# Designing a minibinder against a DUF1905 domain-containing protein

The target is a DUF1905 domain-containing protein: MEWVVDGEIIEWRGPAPFFFVAMSEADSAELKEEARSLIYWGQVPVQVALGRTEFRTALFPKDGRYLVPLKDAVRKAEGVGEGDHVTVTLRPAVKS

The starting binder is: GEEERMRALLREAFGLAMRIMLEPVSKAEFFGYMYILGDEAEDKIREVASSEEGARIAERLIAELKEQLREVTRERLERDARQQ

Folding the sequences together gives this model.
Amino acid sequence: MEWVVDGEIIEWRGPAPFFFVAMSEADSAELKEEARSLIYWGQVPVQVALGRTEFRTALFPKDGRYLVPLKDAVRKAEGVGEGDHVTVTLRPAVKS
Amino acid sequence: GEEERMRALLREAFGLAMRIMLEPVSKAEFFGYMYILGDEAEDKIREVASSEEGARIAERLIAELKEQLREVTRERLERDARQQ
């Protein structure tokens, strides 16, 4: 099962600045149901593709949405940052 | 040297983890922050290494960081469990 997430990179400044692209509320609810067996303490491990870069992360739950973290190494590799429009593909990471 | 720089990054990540542990955030948000900060710190520590020996040191320190973050997480979980 795969989801396509299309949106702007946002900064979410909590105790430190972190960067995300948000899933819609509808897609978040669908993913939560489809991957409920993989959820641990509200987190969903995912494999993500952005441009040429593939990486693993965990979805960050916030206000009825899942946020896809875009770590510094990925943003540097793809030349993207806050405010840029991106498209990512993600799927729940299955254990091996 | 490289190891001192890596240890500074480890201490910085641990300090941030302790600050987050004290924040009034949900369990889910807490674990989200812990995952992100750990993943970022691993990258930074690996980036310092400029040799094969440096890479071995980086992996050892990353293992130490992961253990420290597990302890912070366990402490949070134990605190929450006491509510029973």

All structures and binding changes here are computed predictions, and none has been checked by measurement.

## Along binder helix 2

Design 1. Consider E29L/E40H. Binder Glu29 lies against target Phe60 and forms a salt bridge with Lys62, while binder Glu40 touches target Lys71 and hydrogen-bonds to the backbone of Asp72. Does the pair raise, lower, or preserve predicted binding?

Prediction: It lowers it sharply. The binder cannot be placed reliably on the target. Removing acidic side chains from beside target lysines is a plausible cause, though this design cannot divide the blame. The starting sequence remains the baseline, the best design so far on which each new one is built.

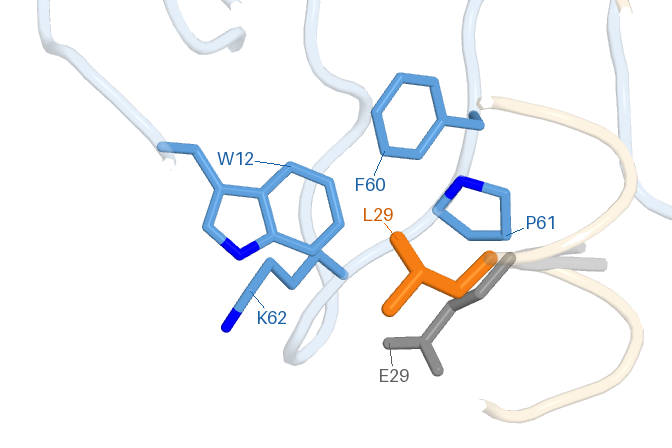
E29L beside target Trp12, Phe60, Pro61 and Lys62, with the old side chain gray, the new one orange and target residues blue. The close-ups each come from a single predicted structure, whose polar contacts are dashed; some don't hold up in repeat predictions, and the text doesn't count them.

Design 2. Binder Tyr35 rests on target Thr57 and Ala58, whereas binder Glu47 has no lasting contact with the target. Is Y35N/E47W worth making?

Prediction: Probably not; binding is expected to fall steeply. No dependable bound arrangement emerges. The small, polar asparagine may fail to cover the strand surface under the tyrosine ring, but the bulky new tryptophan could also contribute.

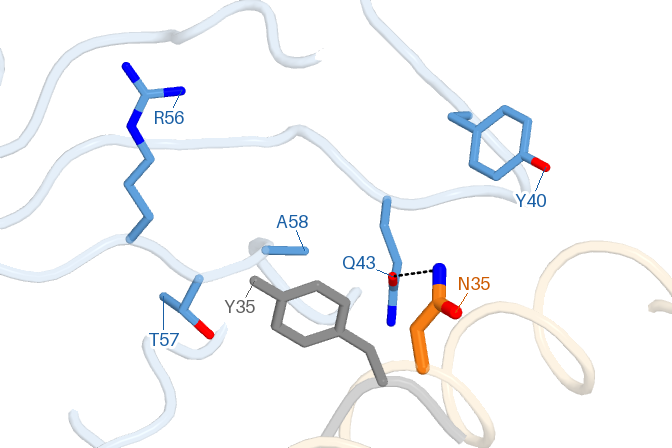
Y35N with target Tyr40, Gln43, Arg56, Thr57 and Ala58.

Design 3. Binder Tyr33 meets target Pro15, Phe18 and Phe60, and binder Asp43 forms a salt bridge with target Lys71. Put plainly, should Y33L/D43Y help or harm modelled binding?

Prediction: It harms it greatly. Leu33 keeps target Phe18 and Phe60 and trades Pro15 for Trp12. Tyr43 lies against target Ala73, and its link to Lys71 is gone. The loss could reflect the missing charge pair, a poorer fit of leucine among aromatic rings, or both.

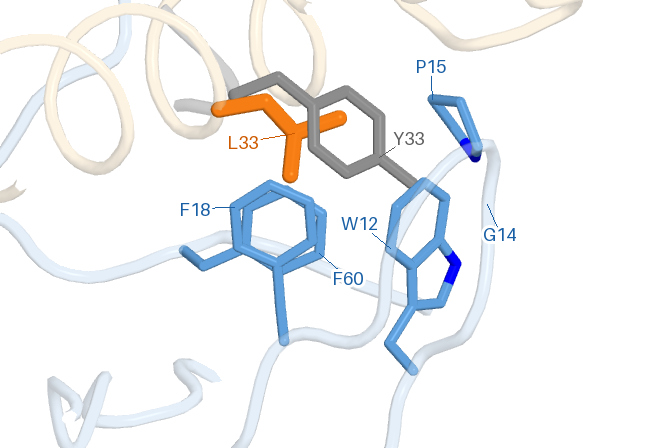
Y33L among target Trp12, Gly14, Pro15, Phe18 and Phe60.

Design 4. Binder Glu40 reaches target Lys71 and the Asp72 backbone. After E40H alone, how well is the binder expected to bind?

Prediction: Probably less well than before. His40 touches and hydrogen-bonds to target Asp72, but gives up the backbone bond and the Lys71 contact. A carboxylate seems better suited to this spot. The drop is smaller than in design 1, suggesting that E29L adds damage there.

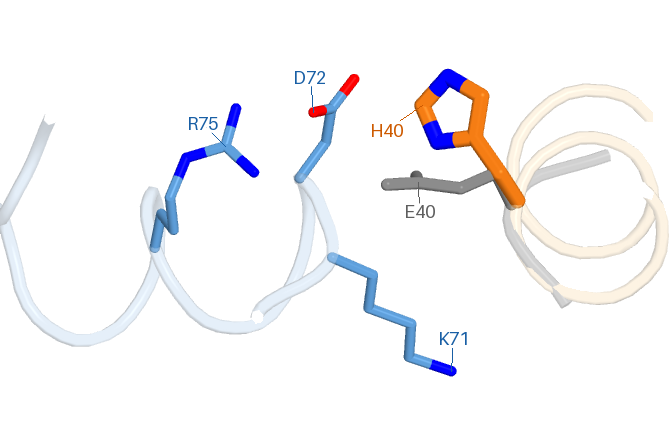
E40H near target Lys71, Asp72 and Arg75.

Design 5. Binder Asp43 sits against target Lys71 and pairs with its charge. Is the binder improved by D43G?

Prediction: It appears not; computed binding becomes much worse, and the binder's position is uncertain. Glycine removes the charge and tends to destabilize helices. Since the tyrosine in design 3 also removes that charge, the salt bridge is a likely common factor.

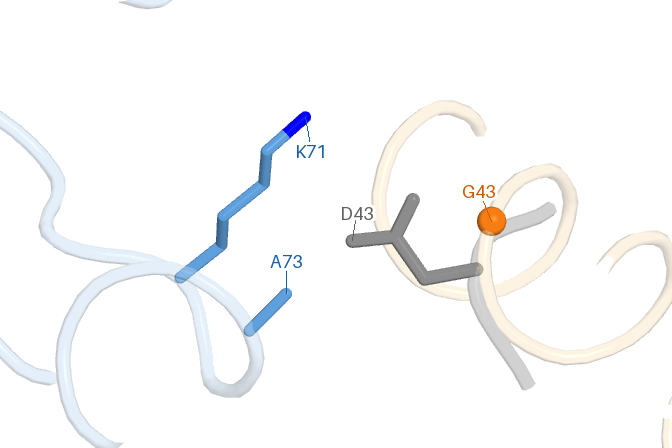
D43G next to target Lys71 and Ala73.

## Where binder helices 1 and 2 meet the target

Design 6. Binder Leu16, in helix 1, contacts Pro15 and Ala16 in a target loop. Does the L16I variant retain less predicted affinity than the baseline?

Prediction: No, it holds more, and L16I joins the baseline. Ile16 touches the same loop residues. Elsewhere, binder Ile20 gains target Phe18, binder Ala28 gains target Pro61, and binder Tyr33 gains target Phe20. Isoleucine branches closer to the backbone than leucine, which may let both helices settle more snugly against the target.

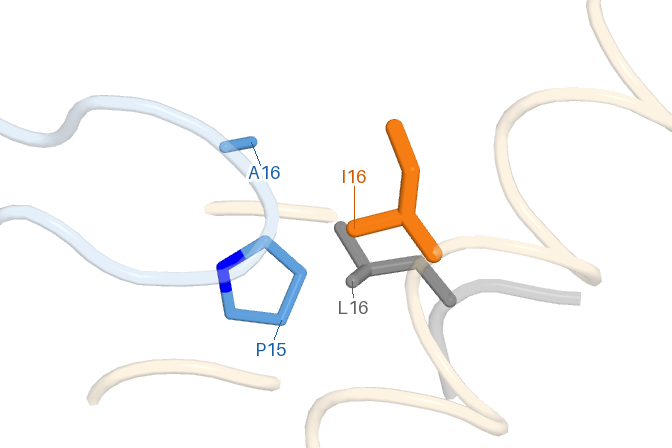
L16I beside target Pro15 and Ala16.

Design 7. Consider E40Y. In this baseline, binder Glu40 touches target Lys71 and Asp72 and hydrogen-bonds to the latter's backbone. Does the mutation raise, lower, or preserve modelled binding?

Prediction: It lowers it substantially. Like histidine, Tyr40 bonds to target Asp72 but loses the backbone bond and Lys71. Binder Tyr35 gains target Gln43, yet binder Ile20, Glu29 and Tyr33 lose their packing against target Phe18, Lys62 and Phe20, respectively. A large neutral ring probably cannot replace the acid and may also shift the binder.

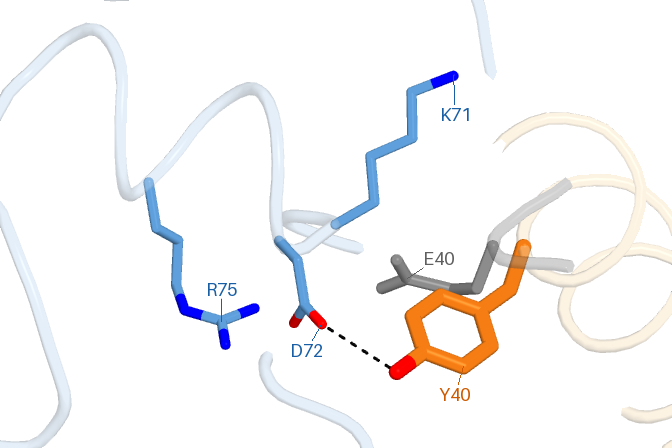
E40Y with target Lys71, Asp72 and Arg75.

Design 8. Binder Glu29 contacts target Phe60 and pairs with Lys62. Binder Phe31 leans on target Trp41, and its backbone hydrogen-bonds to target Gln43. Would E29P/F31T be worthwhile?

Prediction: Probably not; a large fall in binding is expected. The model settles on no clear complex. Proline can distort a helix and carries no charge, while threonine offers a tryptophan little surface. Either mutation could be responsible.

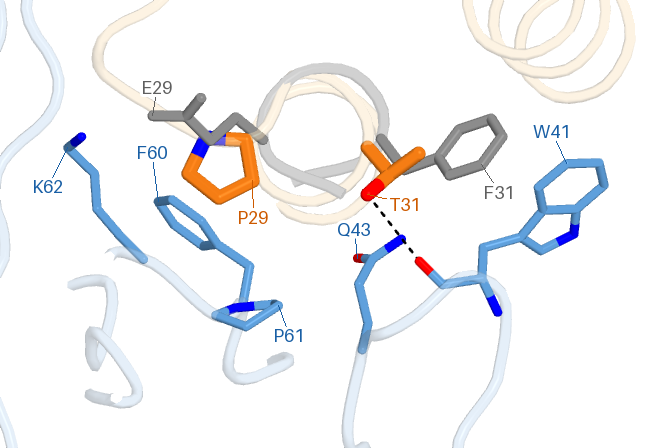
E29P/F31T near target Trp41, Gln43, Phe60, Pro61 and Lys62.

Design 9. Binder Ile36 sits among target Phe18, Phe20 and Pro69, and binder Leu77, in helix 3, touches target Trp41. In plain terms, does I36V/L77I help or harm predicted binding?

Prediction: It helps, and both mutations enter the baseline alongside L16I. Val36 and Ile77 keep their predecessors' partners. Binder Ile20 gains packing against target Trp12, as does binder Asp43 against Lys71, while binder Glu29 and Asp39 lose theirs against target Phe60 and Lys71, respectively. Subtle reshaping of nonpolar side chains may improve the seating, but neither mutation can be credited separately.

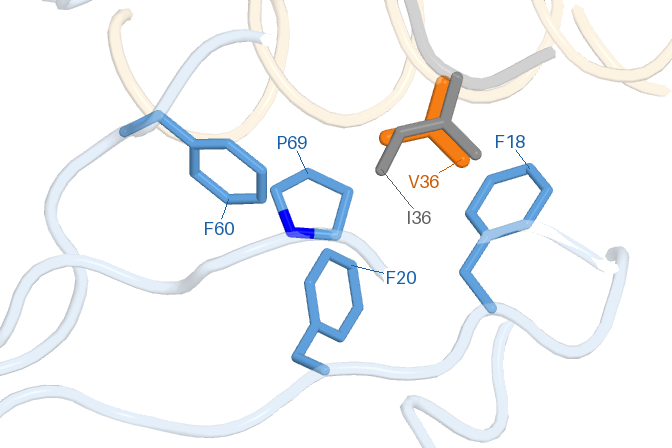
I36V among target Phe18, Phe20, Phe60 and Pro69.

Design 10. Binder Glu40 still touches target Lys71 and Asp72 and bonds to the Asp72 backbone. After E40R, how well does the binder bind in the model?

Prediction: Probably far less well. Arg40 instead touches target Phe18 and hydrogen-bonds to the backbone of Pro17. Binder Tyr33 loses target Phe18, and binder Val36 loses target Phe20. Repulsion from target Lys71 may redirect the arginine into the aromatic patch. As with histidine and tyrosine, a new hydrogen bond apparently does not repay the loss of glutamate's interactions.

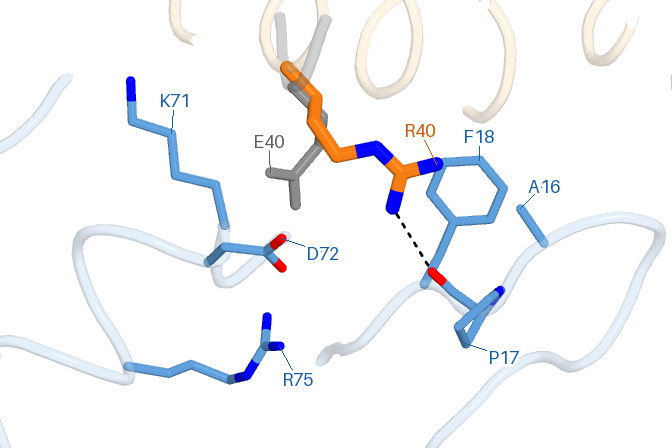
E40R with target Ala16, Pro17, Phe18, Lys71, Asp72 and Arg75.

## Binder helix 3 and the loop after helix 1

Design 11. Binder Gln68, in helix 3, makes no persistent contact with the target. Is the binder improved by Q68E?

Prediction: It appears not; computed binding is about the same. Glu68 finds no regular partner either, which probably explains why the added charge matters so little. The baseline keeps glutamine.

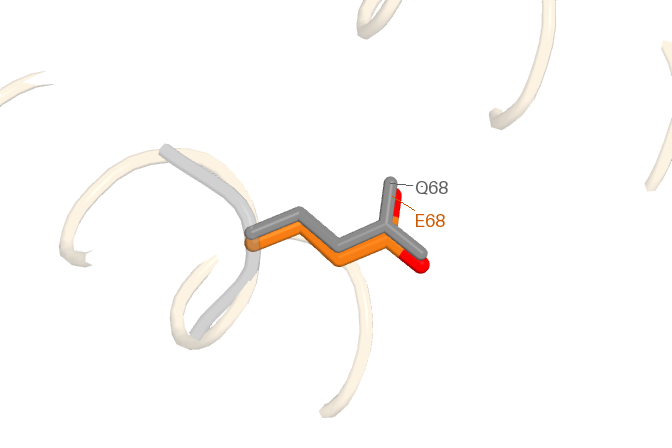
Q68E, with no target residue near enough to be drawn.

Design 12. Binder Glu23, in the loop, lies against target Trp12 and Pro15. Does the E23D variant retain less modelled affinity than the baseline?

Prediction: Yes, much less. Asp23 keeps only Pro15. Binder Ile20, Val36 and Leu37 also lose target Trp12, Phe20 and Phe18, respectively. Aspartate preserves the charge but is one methylene shorter, so reach seems to matter here, although a change in loop shape is also possible.

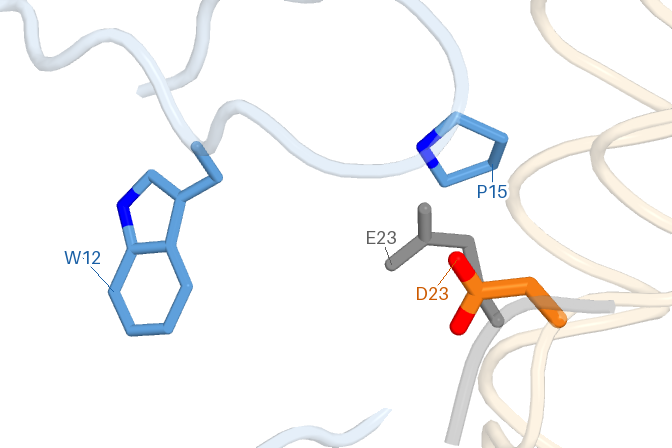
E23D beside target Trp12 and Pro15.

## The target's aromatic strands and Pro15 loop

Design 13. Consider V36K. Binder Val36 nestles against target Phe18, Phe20 and Pro69. Does the mutation raise, lower, or preserve computed binding?

Prediction: It lowers it severely, leaving no trustworthy placement of the binder. Isoleucine and valine both fit this nonpolar patch. Lysine is longer and would probably have to strip water from its charged tip to fit there.

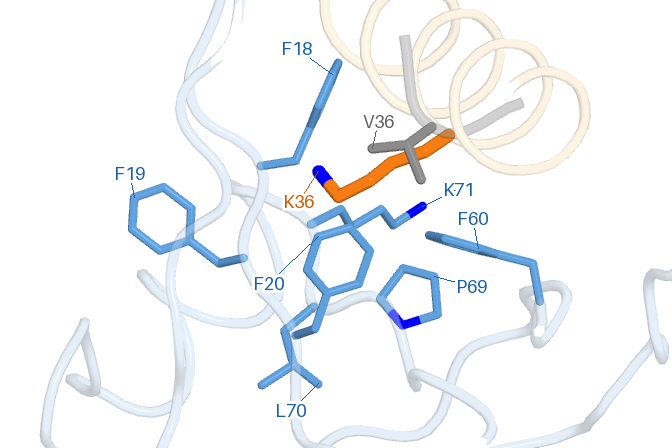
V36K among target Phe18, Phe19, Phe20, Phe60, Pro69, Leu70 and Lys71.

Design 14. Binder Glu29 now rests only against target Lys62. Is E29R worth adopting?

Prediction: Probably not; binding is expected to drop a long way. Arg29 touches target Phe60 instead of Lys62. Binder Phe31 gains packing against target Gln43, but binder Ile20 and Glu23 lose target Trp12, and binder Tyr33 loses target Phe20. A positive charge near the lysine may push the binder out of its preferred alignment.

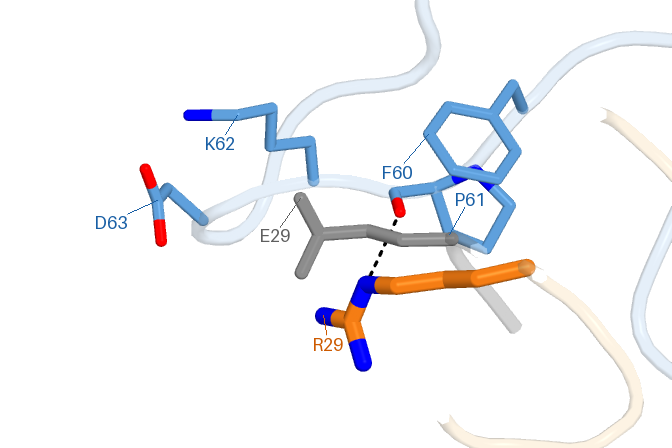
E29R near target Phe60, Pro61, Lys62 and Asp63.

Design 15. Binder Arg19, in helix 1, lies against target Pro15. Simply put, does R19I help or harm predicted binding?

Prediction: It harms it badly. Ile19 still touches Pro15, and binder Ile16 now does too. However, binder Glu23, Val36 and Asp43 lose packing against target Pro15, Phe20 and Lys71, respectively. The local contact does not explain the result; perhaps a stiff, branched side chain seats the binder differently than a long, flexible one.

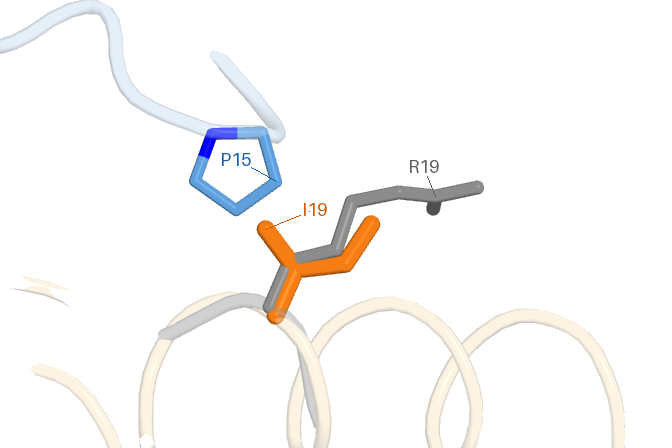
R19I next to target Pro15.

## Around target Trp41 and Gln43

Design 16. Binder Glu23 touches target Trp12 and Pro15, while binder Phe31 meets target Trp41 with its ring and Gln43 through a backbone hydrogen bond. After E23L/F31G, how well is the binder expected to bind?

Prediction: Probably much less well than before. The complex is too uncertain for contacts to be assigned. Glycine removes the ring, and leucine makes a charged loop position nonpolar, so separate parts of the interface may weaken together.

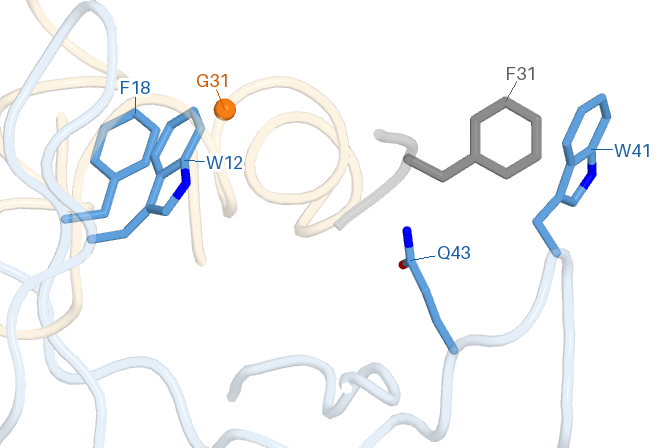
F31G, with the variant overlaid on the earlier design's pose, near target Trp12, Phe18, Trp41 and Gln43.

Design 17. Binder Met18 has no consistent target partner, and binder Phe31 engages target Trp41 and Gln43. Is the binder improved by M18R/F31G?

Prediction: It appears not; modelled binding worsens. Arg18 also lacks a partner. Gly31 keeps the bond to target Gln43, which needs no side chain, but loses Trp41, while binder Asp39 regains packing against target Lys71. The missing ring is a likely cause, though an effect of Arg18 cannot be excluded.

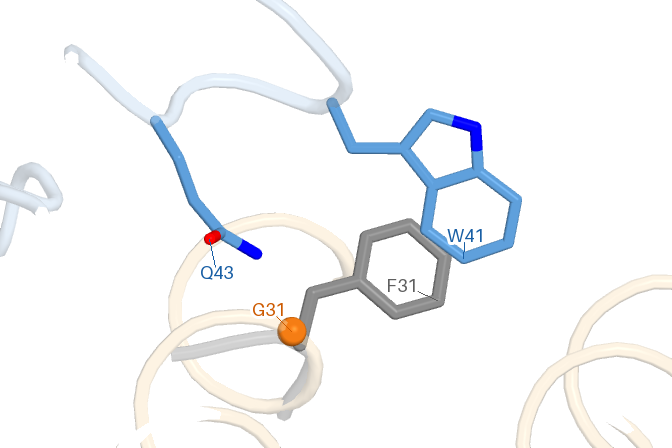
F31G beside target Trp41 and Gln43.

Design 18. Binder Arg19 touches target Pro15, and binder Phe31 again starts against target Trp41 and Gln43. Does R19K/F31G retain less computed affinity than the baseline?

Prediction: Yes, it retains less. Lys19 keeps Pro15, and Gly31 keeps only its backbone bond. Binder Thr73 now reaches target Trp41, apparently without making up for the ring. F31G is the common suspect in designs 16 to 18, although none tests it alone. The steeper fall in design 16 suggests an additional cost from E23L.

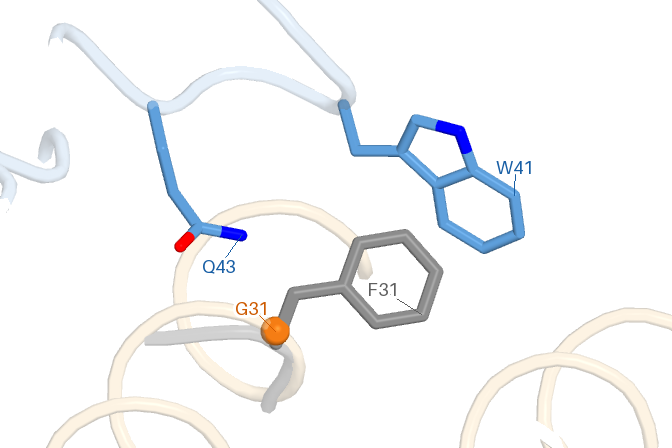
F31G with target Trp41 and Gln43.

Design 19. Binder Gly32 only grazes target Gln43 and Phe60, while binder Tyr33 is surrounded by target Trp12, Phe18, Phe20 and Phe60. Consider G32A/Y33Q. Does it raise, lower, or preserve predicted binding?

Prediction: It lowers it drastically, and no convincing bound structure is found. Glutamine probably matches this aromatic cluster poorly, and alanine's methyl group may crowd a close approach. Their effects cannot be separated.

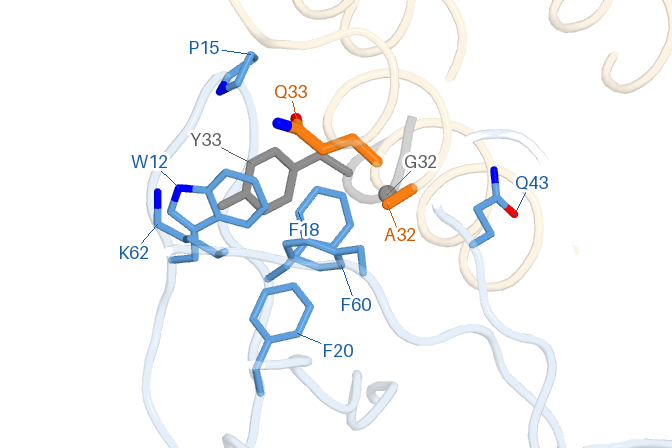
G32A/Y33Q among target Trp12, Pro15, Phe18, Phe20, Gln43, Phe60 and Lys62.

## The whole interface

The best design overall is design 9, which carries L16I/I36V/L77I and is predicted to bind far better than the start.

Its sequence is: GEEERMRALLREAFGIAMRIMLEPVSKAEFFGYMYVLGDEAEDKIREVASSEEGARIAERLIAELKEQLREVTRERIERDARQQ

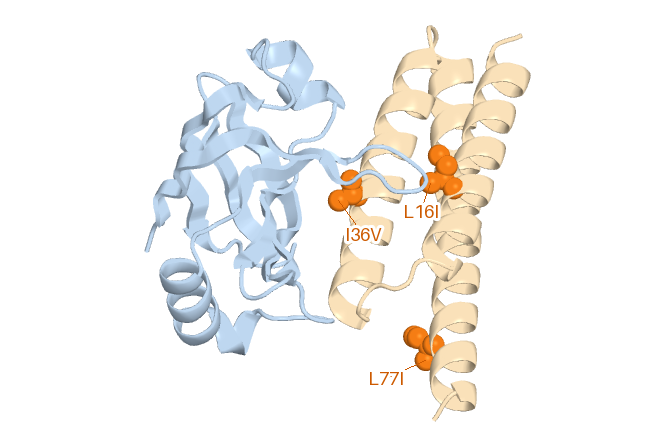
The final complex, with the target pale blue, the binder pale orange and side chains that differ from the start as orange spheres.

The predictions favor a closely fitted nonpolar center over target Trp12, Phe18, Phe20 and Phe60. The binder supplies an aromatic Tyr33 and a compact, branched residue at 36, supported by Ile20 and Leu37. Isoleucine is preferred to leucine at binder position 16, beside the target loop. Binder Phe31 and Ile77 cover target Trp41, and binder Tyr35 covers target Thr57 and Ala58. The case for the rings at 31, 33 and 35, and for Val36 and Ile77 over the starting residues, rests on paired mutations.

Around that center, the predictions favor acidic binder residues facing target lysines: Glu40 and Asp43 at Lys71, joined by Asp39, and Glu29 near Lys62. They also favor long side chains beside target Pro15, with glutamate over aspartate at binder position 23 and arginine over isoleucine at 19.

They disfavor positive charge at binder positions 29, 36 and 40, loss of the acid at 40 or 43, and removal of the interface's aromatic rings. The predicted gains come from small changes in hydrophobic shape that leave those charges and rings in place.